# Editing a minibinder against a MarR family regulator

A tryptophan, sitting beside a tyrosine on one helix, is the landmark of this binding site. The target is a DNA-binding MarR family transcriptional regulator from Actinomadura, possibly just one domain of it. The binder has 66 residues and meets it mainly through its first helix and the following loop.

Target sequence: MDDRNQPIAYWLGVAHRAAIDFIRSEIGRQGITQPQYWILRHLHPGDLGDGAPRTVAGLTEAMRDYLLPGDDLASAAADLAARGLVDRDATGGLTITESGRELHGRVKKAAPAIRDHLHEGVADEDYAVVLRVLRQVMANAGRS

Starting binder: MTPEERLAERLEGAAAKRSGPPMYLGDTPAEILEFLRRRLREASPEFGFTEEDVERIAREILDRLR

Every structure and outcome here is computed, with each effect judged by comparing modelled interfaces, and nothing is measured. Each candidate edits the running best and is compared with it.

## Glutamate 9 to isoleucine

What does a hydrophobic side chain do here in the first helix?

Prediction: The candidate comes out ahead and becomes the running best. Glu9 lay against target Ala128, whereas Ile9 rests on target Glu125. Removing a negative charge near that acidic residue may help.

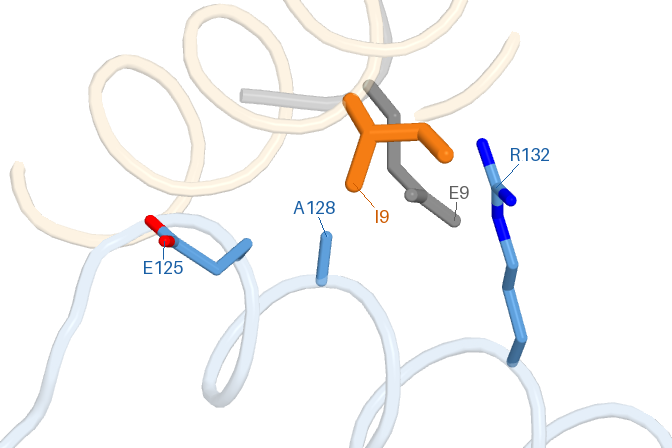
Glutamate 9 to isoleucine near target Glu125, Ala128 and Arg132, with the old side chain gray, the new orange and target residues blue. The close-ups each come from a single predicted structure, whose polar contacts are dashed; a bond that most other predictions lack is treated as absent in the text.

## Glycine 13 to tryptophan

How does the same helix take a large ring?

Prediction: The candidate finishes about level and is set aside. Trp13 settles against target Asp124, Tyr127 and Ala128, which glycine only grazed. Losses elsewhere, including the salt bridge from binder Glu12 to target Arg135, may offset this.

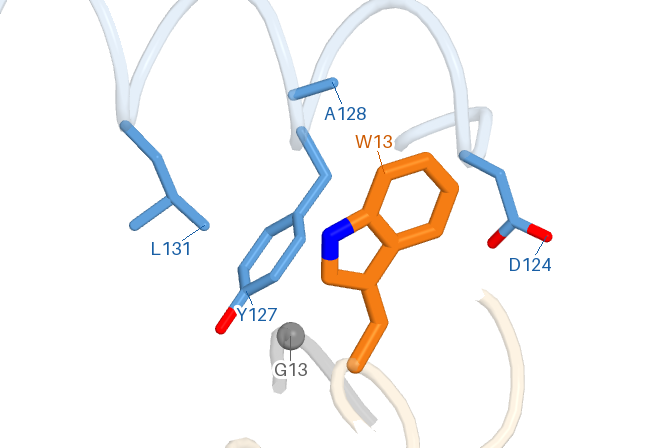
Glycine 13 to tryptophan, with target Asp124, Tyr127, Ala128 and Leu131.

## Arginine 18 to leucine and glutamate 31 to arginine

What follows from moving a positive charge from the first helix to the second?

Prediction: Little changes, and the running best stays. Leu18 removes a positive charge near target Arg115, but Arg31 turns a salt bridge with target Lys108 into a pairing of like charges. The effects may cancel.

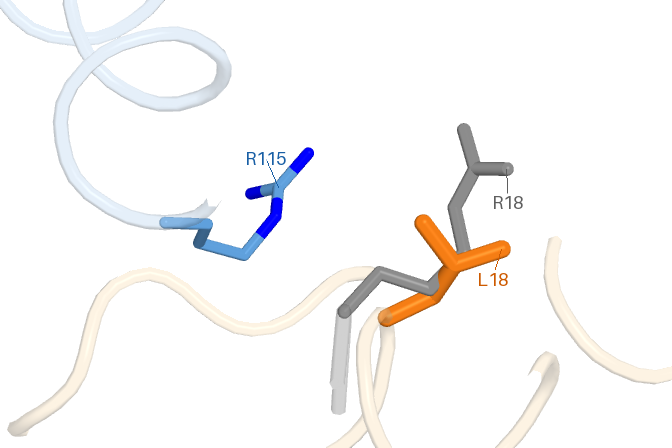
Arginine 18 to leucine, with target Arg115.

## Proline 21 to aspartate

How does an acid fare in the loop?

Prediction: This candidate is predicted to bind better, so Asp21 is carried forward. Proline leaned on target Tyr66, while aspartate only brushes Tyr66 and Arg41. These contacts do not explain the gain, though a negative charge near the arginine could contribute.

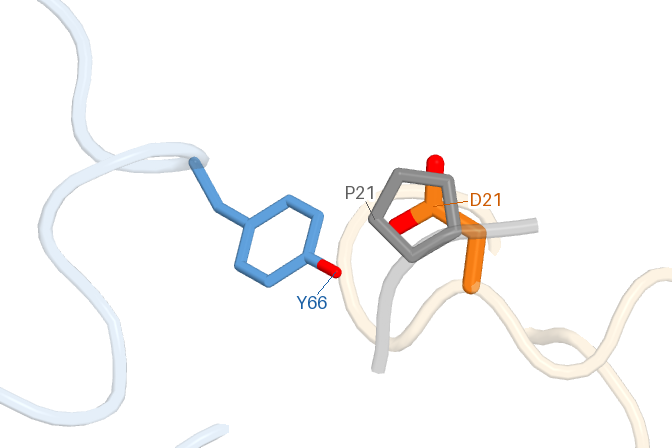
Proline 21 to aspartate, with target Tyr66.

## Arginine 10 to tyrosine

What if an aromatic residue replaces this charge in the first helix?

Prediction: The candidate falls far behind and is dropped, with no reliable placement on the target. Arg10 made only glancing contact with target Asp124 and Glu125, although its charge may complement them from a distance.

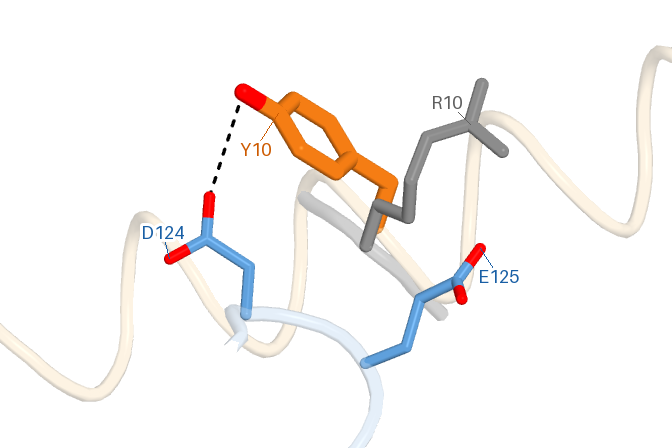
Arginine 10 to tyrosine, with target Asp124 and Glu125.

## Lysine 17 to methionine

Can an uncharged chain of similar length stand in for lysine?

Prediction: The modelled interaction gets much weaker, with no dependable pose, so lysine stays. Lys17 lies against target His119 and Tyr127, hydrogen-bonds to the Val122 backbone and forms a salt bridge with Asp124. Methionine cannot supply those polar bonds, which probably explains the loss.

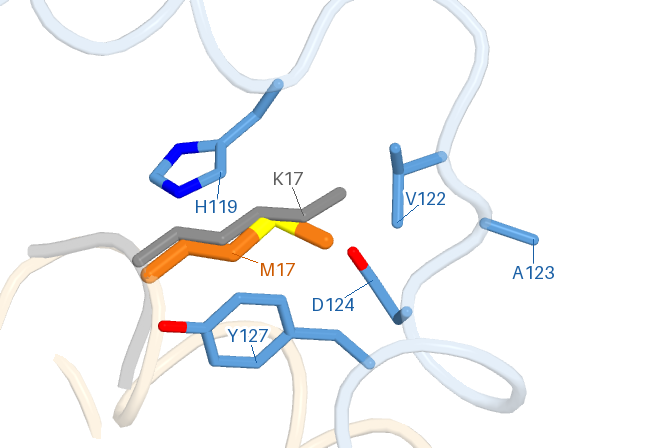
Lysine 17 to methionine, with target His119, Val122, Ala123, Asp124 and Tyr127.

## Tyrosine 24 to leucine and leucine 25 to glutamine

What happens when these loop neighbors change together?

Prediction: The pair comes out far ahead and joins the running best. Tyr24 touched target Ile20 and Ile23. Leu24 now occupies the hydrophobic patch of target Ile23, Ile27, Ala111 and Ile114, previously covered by Leu25.

Gln25 hydrogen-bonds to target His104 and lies against Asp47 and Lys108, while its backbone bonds to Tyr37 and Arg115. The backbone of binder residues 21 and 22 also gains bonds to target Arg41. The loop seems to have resettled, keeping leucine on the patch while adding polar contacts.

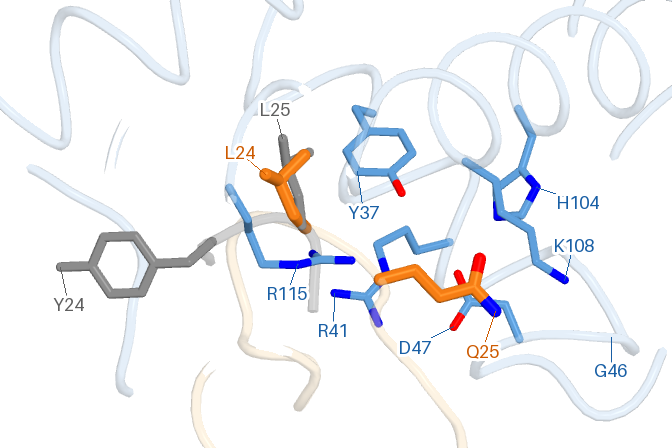
Leucine 25 to glutamine and tyrosine 24 to leucine, with target Tyr37, Arg41, Asp47, His104, Lys108 and Arg115.

## Leucine 24 to tryptophan

What does more bulk do at this loop position?

Prediction: It is predicted to bind much worse, and Leu24 is kept. Trp24 still touches target Ile23 but leaves Ile27, Ala111 and Ile114 for Arg115 and His119. The ring seems a poor fit for the patch.

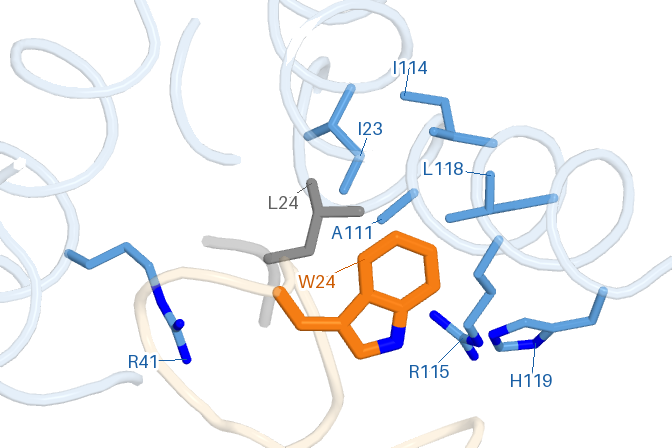
Leucine 24 to tryptophan, with target Ile23, Arg41, Ala111, Ile114, Arg115 and His119.

## Proline 22 to lysine

Does the loop's remaining proline matter?

Prediction: The result is about even, so the running best stands. Like proline, Lys22 rests on target Tyr66 and makes backbone hydrogen bonds to Trp38 and Arg41. Such bonds need no particular side chain, which may explain the tolerance.

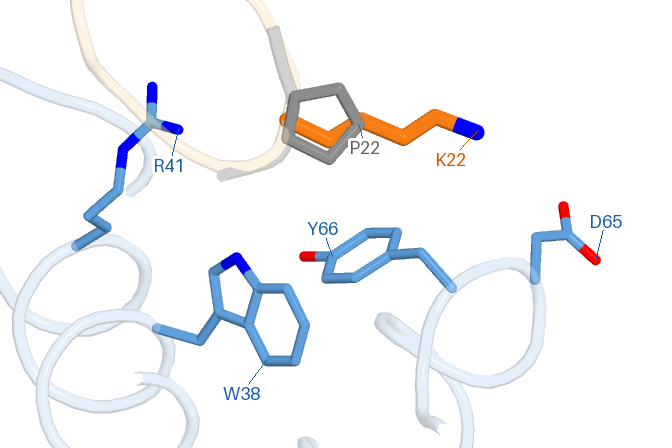
Proline 22 to lysine, with target Trp38, Arg41, Asp65 and Tyr66.

## Serine 44 to alanine

What comes of removing a hydroxyl from the second helix?

Prediction: There is no clear change, and the edit is left out. Neither side chain keeps up any contact with the target.

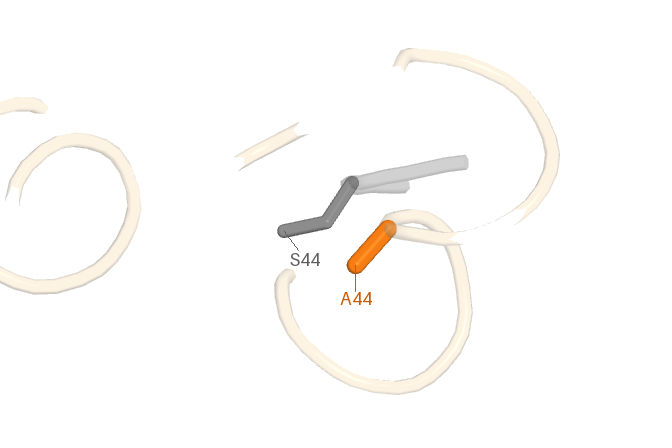
Serine 44 to alanine, with no target residue close enough to draw.

## Glutamine 25 to tryptophan

How does the loop respond to an aromatic ring here?

Prediction: The candidate lands far behind and is discarded. Trp25 lies against target Ile23 and Arg115, giving up glutamine's hydrogen bond to His104. The pose shifts, and backbone bonds from binder Asp21 to target Arg41 and from binder Pro22 to target Trp38 disappear.

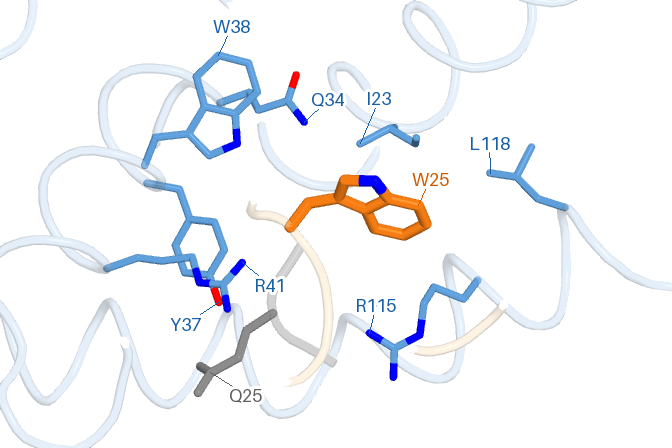
Glutamine 25 to tryptophan, with target Ile23, Tyr37, Trp38, Arg41 and Arg115.

## Glycine 13 to leucine and methionine 23 to lysine

What if the helix gains a hydrophobic side chain while the loop gains a charge?

Prediction: The modelled interaction weakens sharply, no trustworthy pose emerges, and neither edit is kept. Met23 packed against target Ile20, Ile23 and Gln34, a largely nonpolar spot that may disfavor lysine. Position 13 tolerated tryptophan earlier, but Leu13 cannot be cleared of blame.

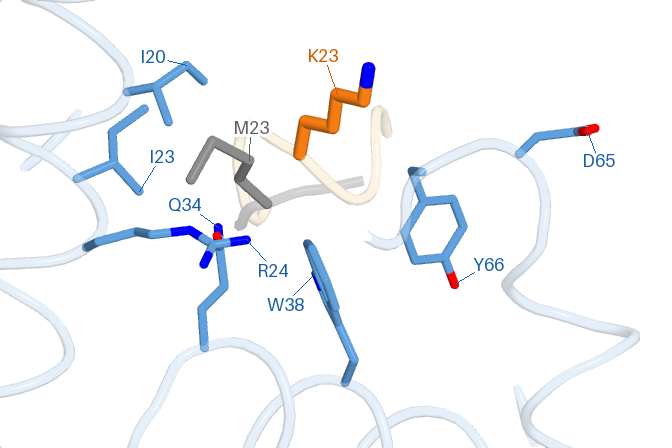
Methionine 23 to lysine, with target Ile20, Ile23, Arg24, Gln34 and Trp38.

## Proline 22 to lysine and methionine 23 to valine

How does lysine fare beside a short, branched neighbor?

Prediction: The candidate roughly ties and is not adopted. Lys22 preserves proline's contacts. Val23 loses target Ile20 and Gln34 but still meets Ile23, and its backbone bonds to Trp38. A smaller nonpolar residue apparently suffices.

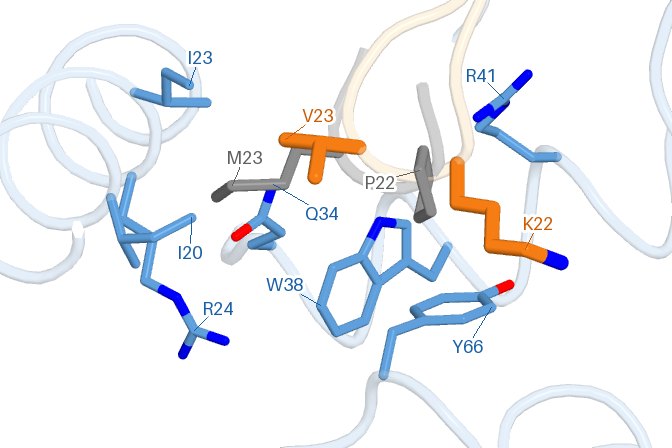
Methionine 23 to valine and proline 22 to lysine, with target Ile20, Ile23, Gln34, Trp38, Arg41 and Tyr66.

## Glutamine 25 to leucine

What does the original residue do now that position 24 is leucine too?

Prediction: It is predicted to bind far worse, so glutamine remains. Leu25 returns to the hydrophobic patch, and the bond to target His104 vanishes, as do the backbone bonds from binder residues 21 and 22 to target Arg41. This single edit shows that Gln25 matters alongside Leu24, perhaps because adjacent leucines compete for one patch.

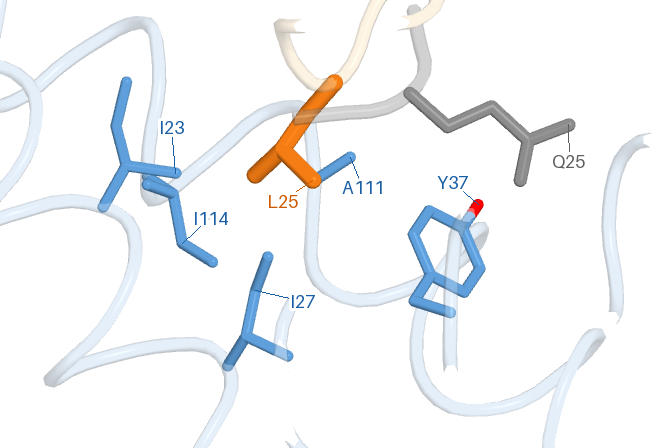
Glutamine 25 to leucine, with the old binder laid onto the new pose and target Ile23, Ile27, Tyr37, Ala111 and Ile114.

## Proline 22 to glutamate and glutamine 25 to methionine

Where do an acid and a flexible nonpolar chain leave the loop?

Prediction: The candidate trails by a wide margin and is dropped. Glu22 lacks proline's backbone bonds to target Trp38 and Arg41. Met25 leaves target His104 for Ile27, Tyr37 and Ala111, much as leucine did. Either edit could be responsible.

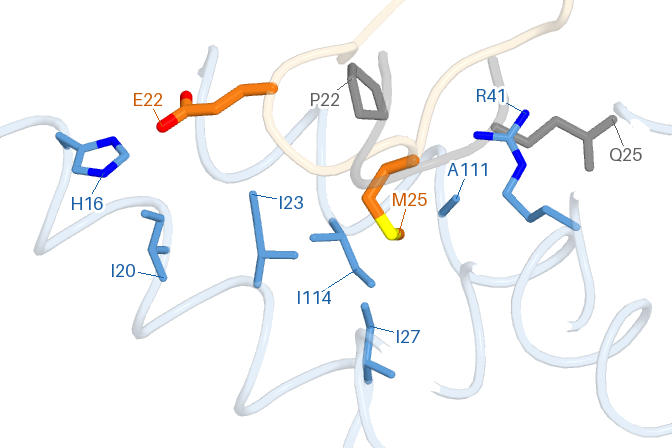
Glutamine 25 to methionine and proline 22 to glutamate, with target His16, Ile20, Ile27, Arg41 and Ala111.

## Proline 22 to lysine and glutamate 46 to arginine

What does extra positive charge do in the loop and second helix?

Prediction: The outcome is essentially unchanged, as is the running best. Lys22 again matches proline's contacts, and binder position 46 has no lasting target contact with either side chain.

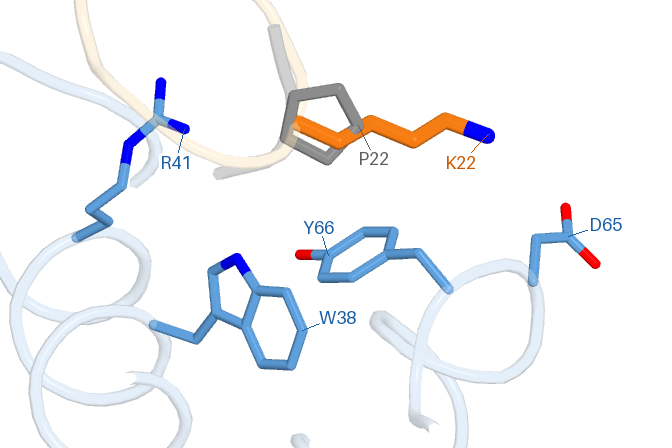
Proline 22 to lysine, with target Trp38, Arg41, Asp65 and Tyr66.

## Glutamate 12 to phenylalanine

What if a ring replaces this acid in the first helix?

Prediction: The candidate comes out far behind, without a credible pose, and Glu12 stays. Glutamate rests on target Ala128 and forms a salt bridge with Arg132. Phenylalanine cannot pair with that charge, a likely cause.

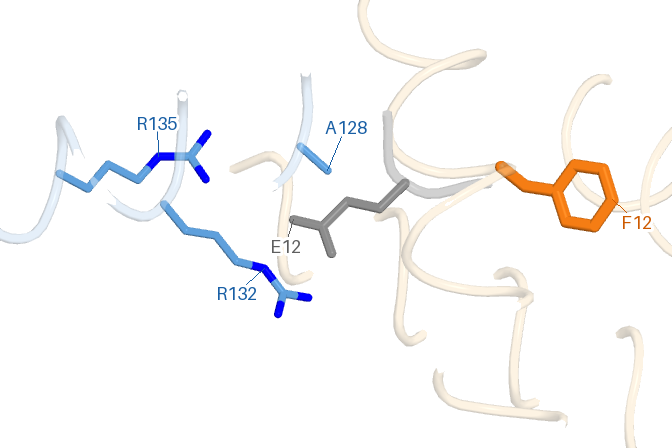
Glutamate 12 to phenylalanine, laid onto the earlier design's pose, with target Ala128, Arg132 and Arg135.

## Aspartate 21 to glutamate

Does the length of this loop acid matter?

Prediction: The two finish about level, and Asp21 is retained. Its backbone bond to target Arg41 fades to slight contact with Glu21, so the shared negative charge may count for more than that bond.

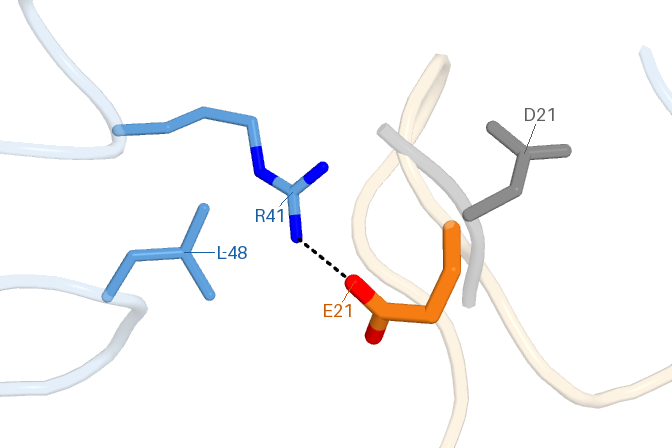
Aspartate 21 to glutamate, with target Arg41 and Leu48.

## Alanine 14 to glycine and leucine 24 to proline

What follows from a more flexible helix and a stiffer loop?

Prediction: The modelled interaction becomes far weaker, with no convincing pose, and both edits are rejected. Glycine removes the methyl group that touched target Asp124, while proline shortens the reach toward the hydrophobic patch and restricts the backbone. Their effects cannot be separated.

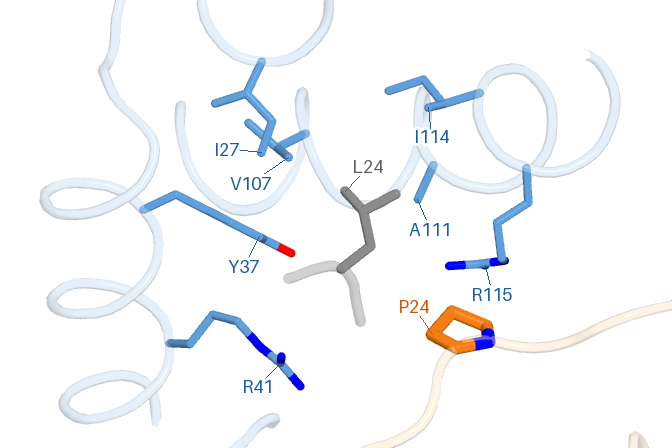
Leucine 24 to proline, laid onto the earlier design's pose, with target Ile27, Tyr37, Arg41, Ala111 and Ile114.

## What this target wants

The overall best carries Ile9, Asp21, Leu24 and Gln25. It is predicted to bind far better than the start, with a confidently modelled interface.

Final binder: MTPEERLAIRLEGAAAKRSGDPMLQGDTPAEILEFLRRRLREASPEFGFTEEDVERIAREILDRLR

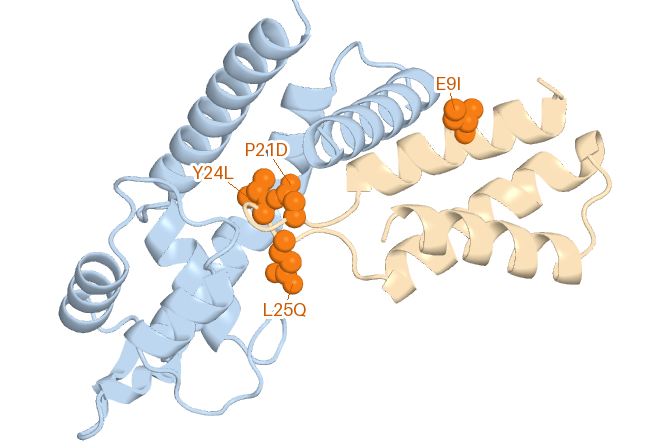
The whole final complex, with the target pale blue, the binder pale orange and side chains that differ from the start as orange spheres.

In the binder's loop, the predictions favor leucine at 24 on target Ile23, Ile27, Ala111 and Ile114, followed by glutamine at 25 reaching target His104. They also favor an acid at 21 near target Arg41, proline or lysine at 22 with backbone bonds to target Trp38 and Arg41, and a nonpolar residue at 23.

In the first helix, they favor isoleucine at 9 and keeping Arg10, Glu12 and Lys17, whose charges complement target Glu125, Arg132 and Asp124. They argue against nonpolar or aromatic replacements for those charges, tryptophan at 24, and large hydrophobic residues at 25 beside Leu24.